# Nanobody substitutions against a Clostridium PadR-like regulator

The target is a PadR-like family transcriptional regulator from Clostridium, possibly a single domain of it.

Target sequence: MSIKDFIPMSETAYYILLSLTEERHGYAVMQYVSKLTNERINLGPGTLYGTLSKLEKTDLVMITKQENKRKYYKITEQGEEVLEAEIQRIEELYTNGREVFSNGRK

Starting nanobody (VHH), numbered sequentially along the chain: QVQLVETGGGLVQAGGSLRLSCAASGNISSINSMGWFRQAPGKQRELVAAIGRFGATRYADSVKGRFTISRDNTKGSVYLQMNSLKPEDTAVYYCAARVRLSYGTYEQYWGRGTQVTVSS

Modelled complex:
């Protein structure tokens, strides 16, 4: 599978993947995303675990251990490549948008 | 621009160990992933192991459990610890780095390779 098959990511998938650059259990992912976005994004359990399952099935994250009845997840090497590609896509969007606003209609 | 220099290859008896090192120089802050590939005579170059910026690893099935990749992001170095070596591991081993370029493009850089020979 090509990296282009995974982008653009949904905003939910993006933030979940970003949070898993460090090993976290699901509740910690929800807390991290909420704090990072100043509570604009508050993931419910259904959305969280549905998204984690999809990311795992496509090898963007993996389960690293299970401790105290909690599964821990971390980004895979392929997940890191996809995340970097998505960040570059967003950087282009941001840069072009800022340029148009700075130049009026350019 | 990134240059990659491998060290640590050589001749070793079956069952032995070698440690390969690869030093990157140049724009090392833009390196995303690093890894090792190998090429035996008459065969295509194949991935041996890769490691991402955040420490995620991937191994070829043929080396899993015997080889360990590690990385020092500060130095831009990657290492391959090769244990329980077999004659089938005989190949030229190449360090590789995937480097982020401007505007969302990537380039793969290669070292010159280091010979690993495992005698029976």
């Amino acid at each position: 599978m090509s990296i282009k098959d995974f982008i653009p990511m949904s905003e939910t998938a993006y933030y979940i993947l970003l949070s898993l650059t460090e090993e976290r259990h699901g509740y910690a992912v929800m807390q991290y995303v909420s704090k990072l976005t100043n509570e604009r994004i508050n993931l419910g359990p259904g959305t969280l675990y549905g998204t984690l399952s999809k990311l795992e099935k496509t090898d963007l994250v993996m389960i690293t251990k299970q401790e105290n009845k909690r599964k821990y997840y971390k980004i895979t090497e392929q997940g890191e490549e996809v995340l970097e590609a998505e960040i570059q896509r967003i950087e282009e969007l941001y840069t072009n948008g800022r340029e148009v606003f700075s130049n009026g209609r350019k | 621009q990134v240059q990659l220099v491998e060290t640590g290859g050589g001749l070793v008896q079956a069952g032995g160990s070698l440690r390969l090192s690869c030093a990157a120089s140049g724009n090392i802050s833009s390196i995303n992933s690093m890894g090792w590939f190998r090429q035996a005579p008459g065969k295509q170059r194949e991935l041996v192991a890769a490691i991402g910026r955040f420490g995620a690893t991937r191994y070829a099935d043929s080396v899993k459990g015997r080889f360990t990749i590690s990385r020092d992001n500060t130095k831009g170095s990657v290492y391959l610890q090769m244990n329980s070596l077999k004659p089938e591991d005989t190949a030229v081993y190449y360090c590789a780095a995937r480097v982020r370029l401007s505007y969302g493009t990537y380039e793969q850089y290669w070292g010159r390779g280091t010979q690993v020979t495992v005698s029976s």

All structures and effects described here come from computational prediction, and none has been measured in a binding experiment.

## CDR3 and the CDR2 aromatic residue

L101I, in CDR3, gives a better predicted binder than the starting nanobody and is carried forward. Neither side chain is in sustained contact with the target, so the benefit appears indirect. The nanobody settles differently: its N32 leaves target E84 to hydrogen-bond with E81 and the backbone of E77, while its A56 moves off target T76 and E77.

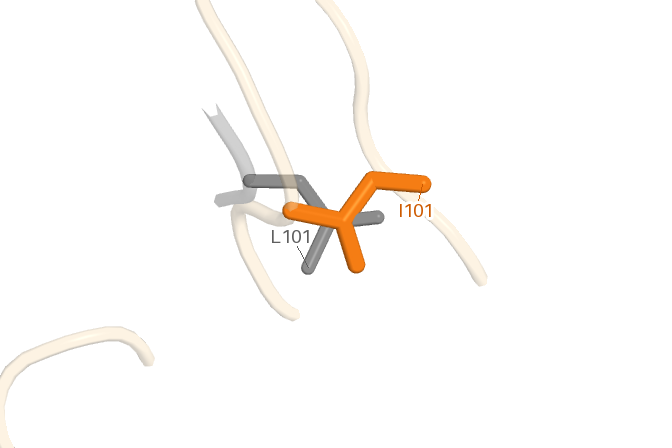
L101I, with the old binder overlaid on the new pose and the old side chain gray and the new one orange; target residues, blue in these close-ups, are too distant to be drawn. In every panel, a dashed line is a polar contact in that particular model; the text follows the consensus of the predictions, so the two can differ.

With T105F, also in CDR3, the nanobody is expected to be a weaker binder than the best design so far. The threonine has no lasting target contact, and the phenylalanine variant cannot be placed reliably on the target. The contacts do not explain why, and T105 stays.

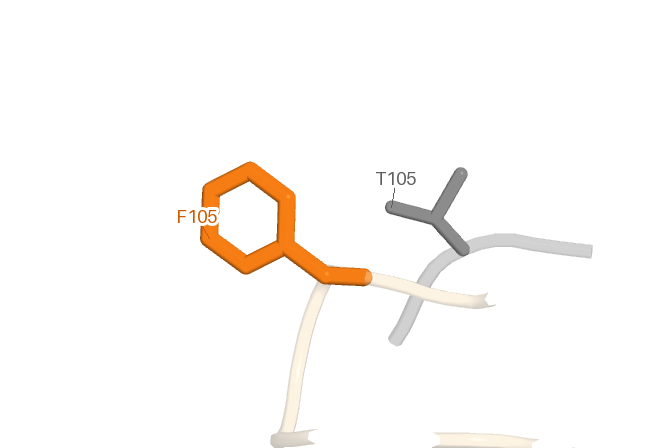
T105F, with no target residue near enough to be drawn.

F54A, in CDR2, makes a much poorer predicted binder. Binder F54 lies against target T21, I75 and E80, and its backbone hydrogen-bonds to K74 and E80. With alanine, the binding mode becomes uncertain. Alanine retains the backbone groups, which suggests that the ring is needed to seat them.

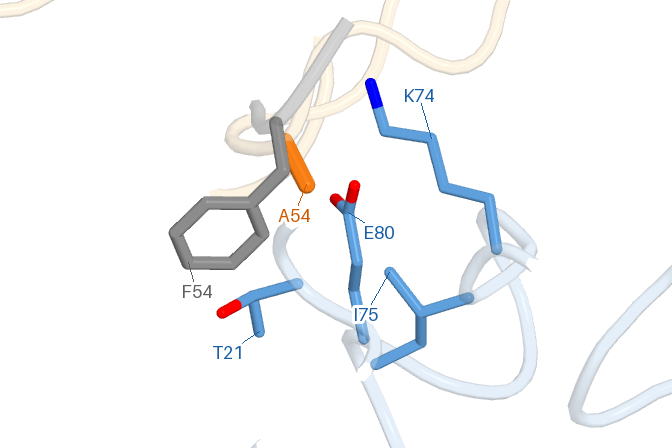
F54A beside target T21, K74, I75 and E80.

The CDR3 substitution Y103D is expected to yield a weaker binder. The tyrosine rests against target K4, A85, Q88 and R89, whereas aspartate holds none of them, despite the positive charges of K4 and R89. Binder N32 also loses its hold on target E77 and E81. The site seems to reward nonpolar reach more than a short, oppositely charged side chain.

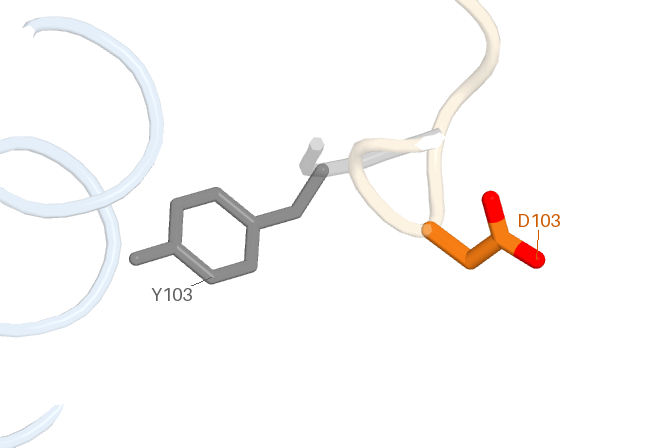
Y103D, with the old binder overlaid on the new pose and no target residue within drawing range.

## CDR1 and the middle of CDR3

N32K, in CDR1, is a poorer predicted binder. The asparagine hydrogen-bonds to target E81 and the backbone of E77, and the lysine variant has no dependable placement. Lysine might seem suited to these glutamates, but a long, flexible chain may be unable to reproduce the close fit of a compact amide.

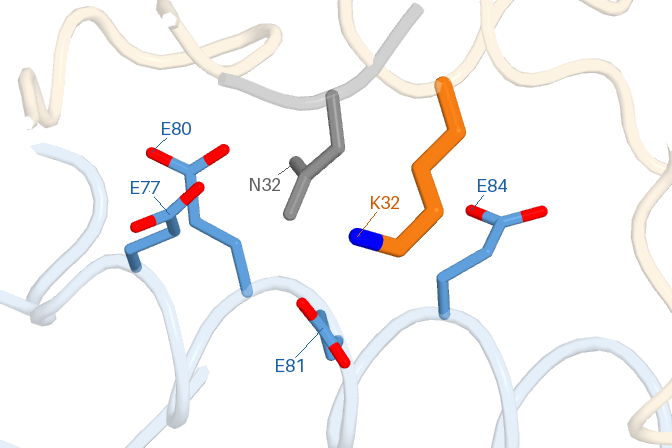
N32K among target E77, E80, E81 and E84.

Y103M produces a better predicted binder and becomes the best design so far. Methionine keeps the tyrosine's contact with target Q88 and R89 but gives up K4 and A85. Its flexible, nonpolar chain may fit the hydrocarbon portions of Q88 and R89 more comfortably, although the contacts alone do not show why it is preferred.

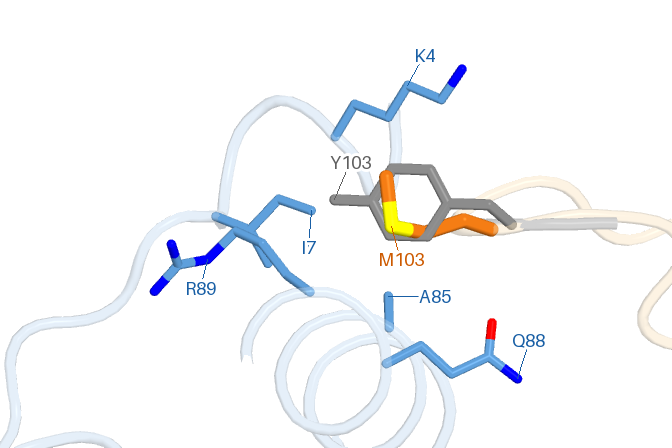
Y103M with target K4, I7, A85, Q88 and R89.

Tried on this new background, T105F is expected to be a much weaker binder. Binder T105 now just grazes target K4, and phenylalanine again leaves the complex poorly defined. The result on both backgrounds suggests that the loop does not accommodate a large ring here.

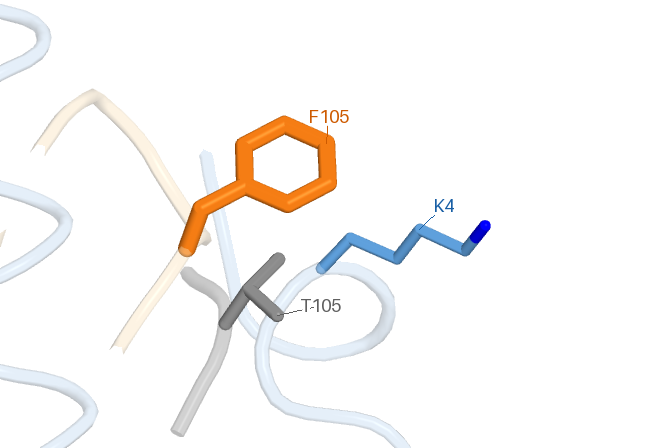
T105F next to target K4.

## CDR2 and its pairing with CDR3

T57A, in CDR2, leaves predicted binding essentially unchanged and is not adopted. Threonine only brushes target M62 and alanine makes no persistent contact, consistent with a position at the margin of the interface.

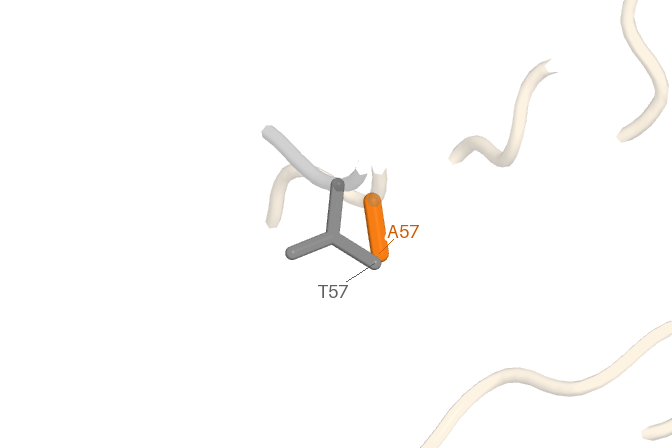
T57A, with no target residue close enough to appear.

The combination A50K/T57A/M103Y is a poorer predicted binder. In CDR2, K50 turns alanine's marginal contact with target E77 into a salt bridge, while A57 again stays clear of the target. In CDR3, the restored tyrosine meets target Q88 but not R89, and binder Y106 loses target I3. The new charge pair does not rescue the set, and no single substitution can be blamed.

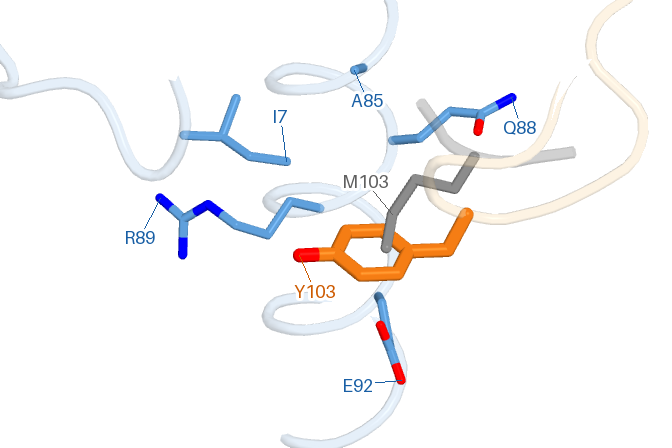
M103Y, from A50K/T57A/M103Y, with target I7, A85, Q88, R89 and E92.

## Loop residues facing the acidic helix

N32H/M103G/Y106L is expected to bind as a weaker binder than the best design so far. Histidine trades the asparagine's bonds with target E77 and E81 for contact with E80 and E84, including a hydrogen bond to the E80 backbone. Glycine offers only a backbone hydrogen bond to target Q88.

In CDR3, binder Y106 had lain against target I3 and E81 and hydrogen-bonded to E84 and the E81 backbone, whereas leucine merely skims E84. Binder R100 gains a salt bridge with target E91, apparently too little to offset the combined losses.

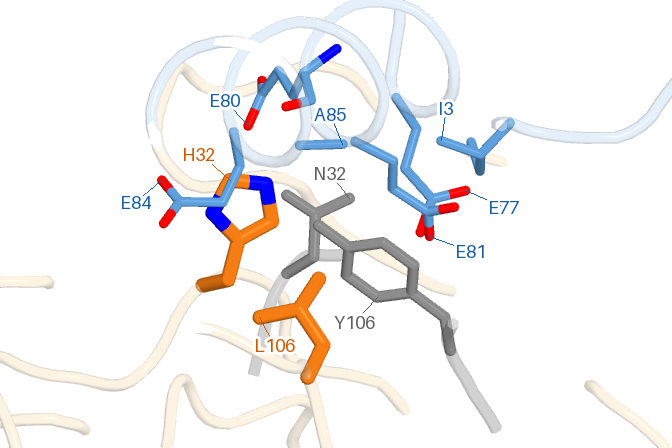
N32H and Y106L, from N32H/M103G/Y106L, with target I3, E77, E80, E81, E84 and A85.

G104W, in CDR3, results in a far poorer predicted binder. The glycine sits in light contact with target I3, K4 and A85, and no reliable complex emerges with tryptophan. The bulky indole probably cannot fit where the loop passes so near the target.

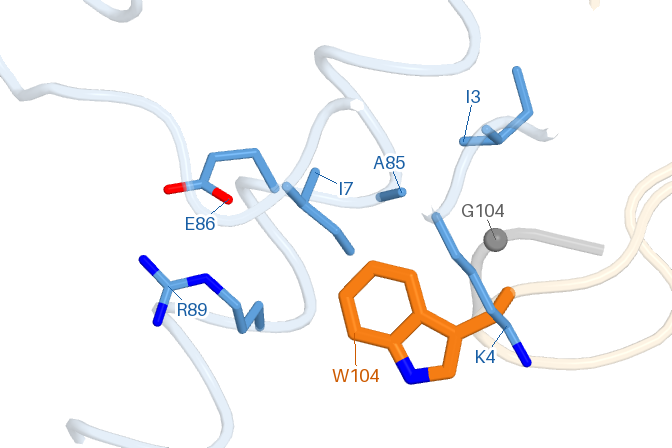
G104W, with the variant overlaid on the earlier design's pose, near target I3, K4, I7, A85, E86 and R89.

The Y106K design is expected to be a weaker binder. Lysine makes only glancing contact with target E81, forming no salt bridge and giving up the tyrosine's hydrogen bonds and contact with I3. Binder F54 also slips off target I75. Considered alongside the leucine variant, this suggests that the position benefits from a ring and a hydroxyl together.

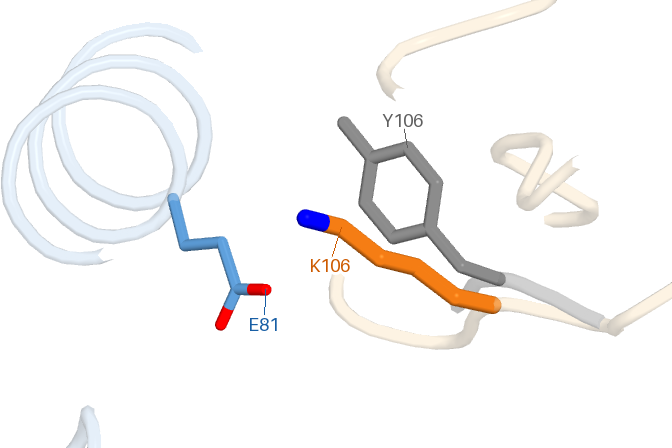
Y106K beside target E81, with the old binder overlaid on the new pose.

## CDR2 charge and packing, and the shape of CDR3

F54N gives a much poorer predicted binder. As with alanine, the ring's contact with target T21, I75 and E80 gives way to an unresolved binding mode. A polar amide appears no more able than a methyl group to replace this broad hydrophobic surface.

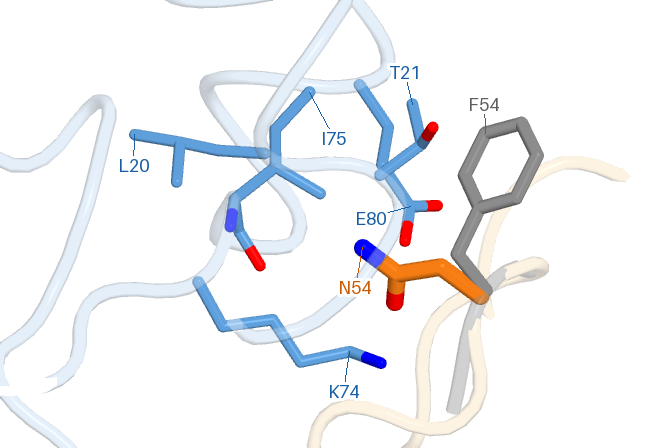
F54N, with the variant overlaid on the earlier design's pose, near target L20, T21, K74, I75 and E80.

A50K/M103Y/E107Y is expected to be a much stronger binder, and all three substitutions are carried forward. The nanobody repositions so that K50 forms salt bridges with target E77 and E81, and Y103 leaves Q88 and R89 to lie against and hydrogen-bond with target K4. Binder N32 gains a hydrogen bond to target E84, and the backbone of binder G55 gains one to E80.

CDR3 position 107 has no stable target contact as either glutamate or tyrosine. This design differs from the poorer A50K/T57A/M103Y only in keeping T57 and adding E107Y. Since T57A alone was neutral, E107Y may help indirectly, perhaps by removing negative charge from a binder facing an acidic surface, but it is never tested alone.

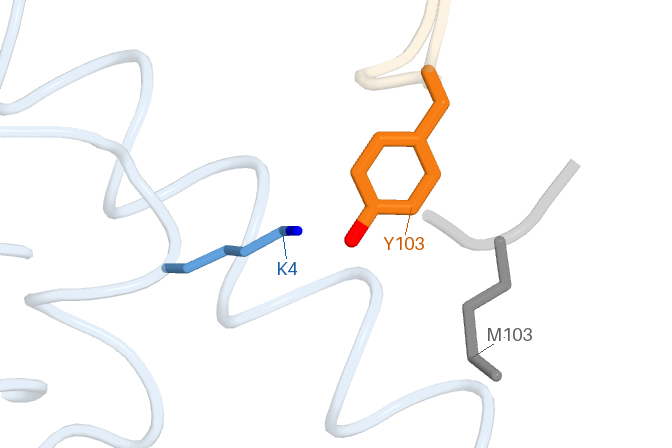
M103Y, from A50K/M103Y/E107Y, beside target K4, with the old binder overlaid on the new pose.

Adding G104P gives a better predicted binder, which becomes the best design so far. In this pose, neither glycine nor proline maintains contact with the target. However, binder I101 gains contact with target E81 and binder Y103 with I3, while N32 loses its hydrogen bond to target E84. Proline restricts the backbone without tryptophan's bulk and may hold CDR3 in a useful shape.

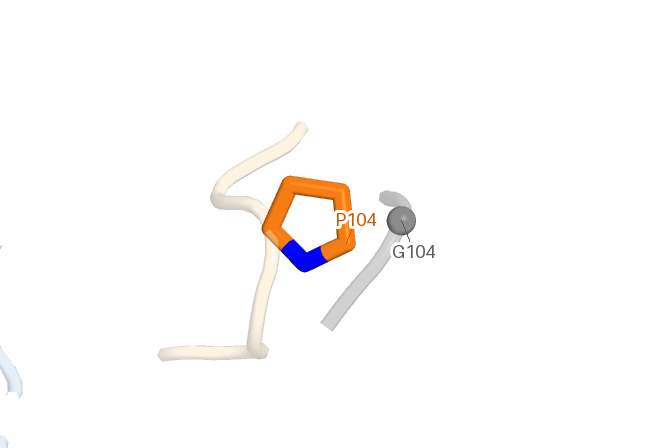
G104P, with the old binder overlaid on the new pose and no target residue near enough to be shown.

## The CDR2 backbone and the CDR1 contact

R53F/F54D/Y103F is expected to be a far weaker binder, and it docks in a different arrangement. The backbone bonds from binder positions 53 and 54 to target E80 disappear. F53 lies against target M62, T64 and K74, while D54 meets T76 and hydrogen-bonds to the E77 backbone, close to that residue's like charge. F103 moves from target I3 and K4 to E80, L83, E84 and I87. Losing F54 fits the earlier results at that position, though its share is not isolated.

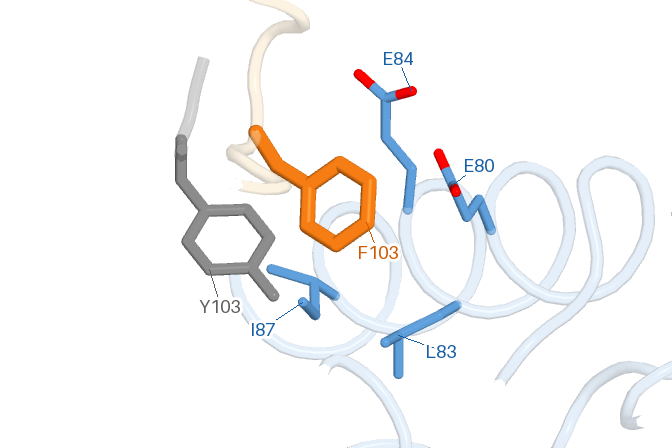
Y103F, from R53F/F54D/Y103F, with target E80, L83, E84 and I87 and the old binder overlaid on the new pose.

In CDR2, G52Y/A56G/R58F makes a much poorer predicted binder, again with another binding mode. Binder G52 had only grazed target E80, whereas tyrosine spreads across E77, E80 and E81 and hydrogen-bonds to E80. G56 exchanges alanine's contacts with target T76, E77 and E80 for a backbone bond to E81. F58 loses the arginine's salt bridge with target D59 and its contact with E77. Added bulk and lost charge may both contribute.

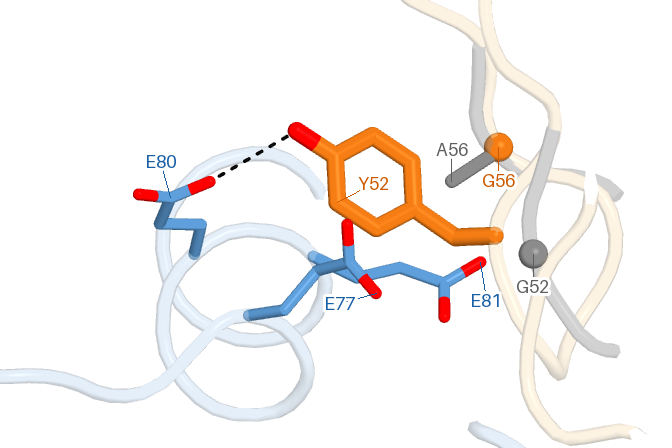
A56G and G52Y, from G52Y/A56G/R58F, with target E77, E80 and E81 and the old binder overlaid on the new pose.

With N32F, the nanobody is expected to be a weaker binder. Both side chains rest against target E84, but binder R98 loses its salt bridge to that residue and binder I101 loses target I3 and E81. Binder R58 gains a salt bridge with target E77. The larger ring plausibly disturbs the neighboring CDR3 contacts, and N32 stays.

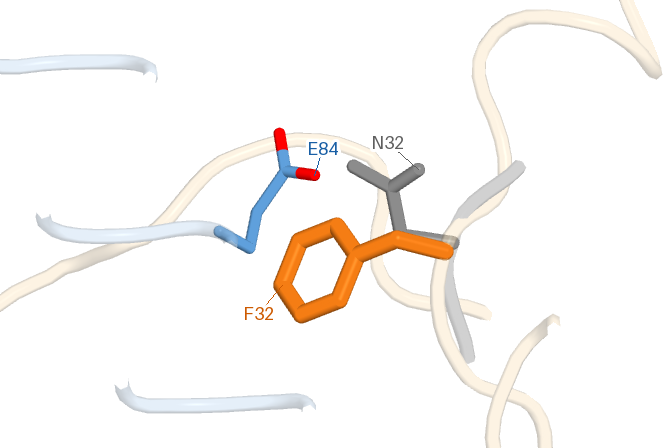
N32F against target E84.

## The resulting interface

The best design overall is A50K/L101I/G104P/E107Y, with position 103 back at its original tyrosine. It is expected to be a much stronger binder than the starting nanobody, and its interface is modelled with confidence.

Final sequence: QVQLVETGGGLVQAGGSLRLSCAASGNISSINSMGWFRQAPGKQRELVAKIGRFGATRYADSVKGRFTISRDNTKGSVYLQMNSLKPEDTAVYYCAARVRISYPTYYQYWGRGTQVTVSS

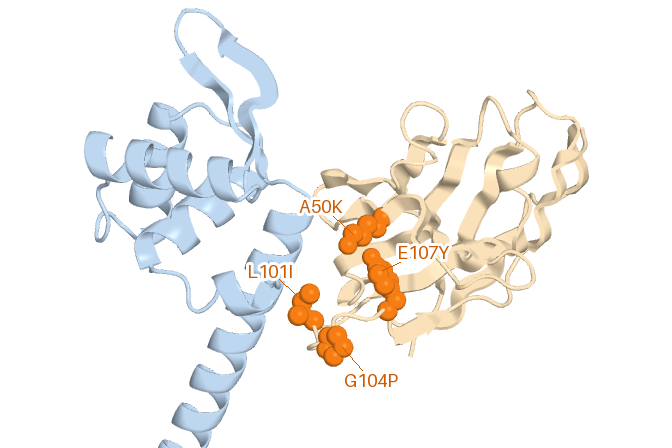
The whole final complex, with the target pale blue, the binder pale orange and the side chains that differ from the start as orange spheres.

The predictions favor a binder that meets the target's acidic helix with well-placed positive charges. Binder K50 pairs with target E77 and E81, R98 with E81 and E84, and R58 with the nearby loop residue D59. Charge alone is insufficient, since lysine is disfavored at binder positions 32 and 106.

In CDR2, the predictions favor phenylalanine at 54, lying against target T21 and E80, with the backbone of binder residues 53 to 56 hydrogen-bonded to E80. Small residues at 52 and 56 accompany this fit. In CDR1, compact asparagine at 32 fares better than lysine or phenylalanine.

In CDR3, the predictions favor nonpolar surface and a restrained loop. Binder I101 lies against target I3, E81, E84 and A85, binder R100 meets Q88, and proline suits position 104. Position 103 takes a large uncharged side chain, methionine or tyrosine according to the pose, and tyrosine is preferred at 106. The models argue against small or polar replacements for F54, aspartate at 103, and bulky rings at 104 or 105.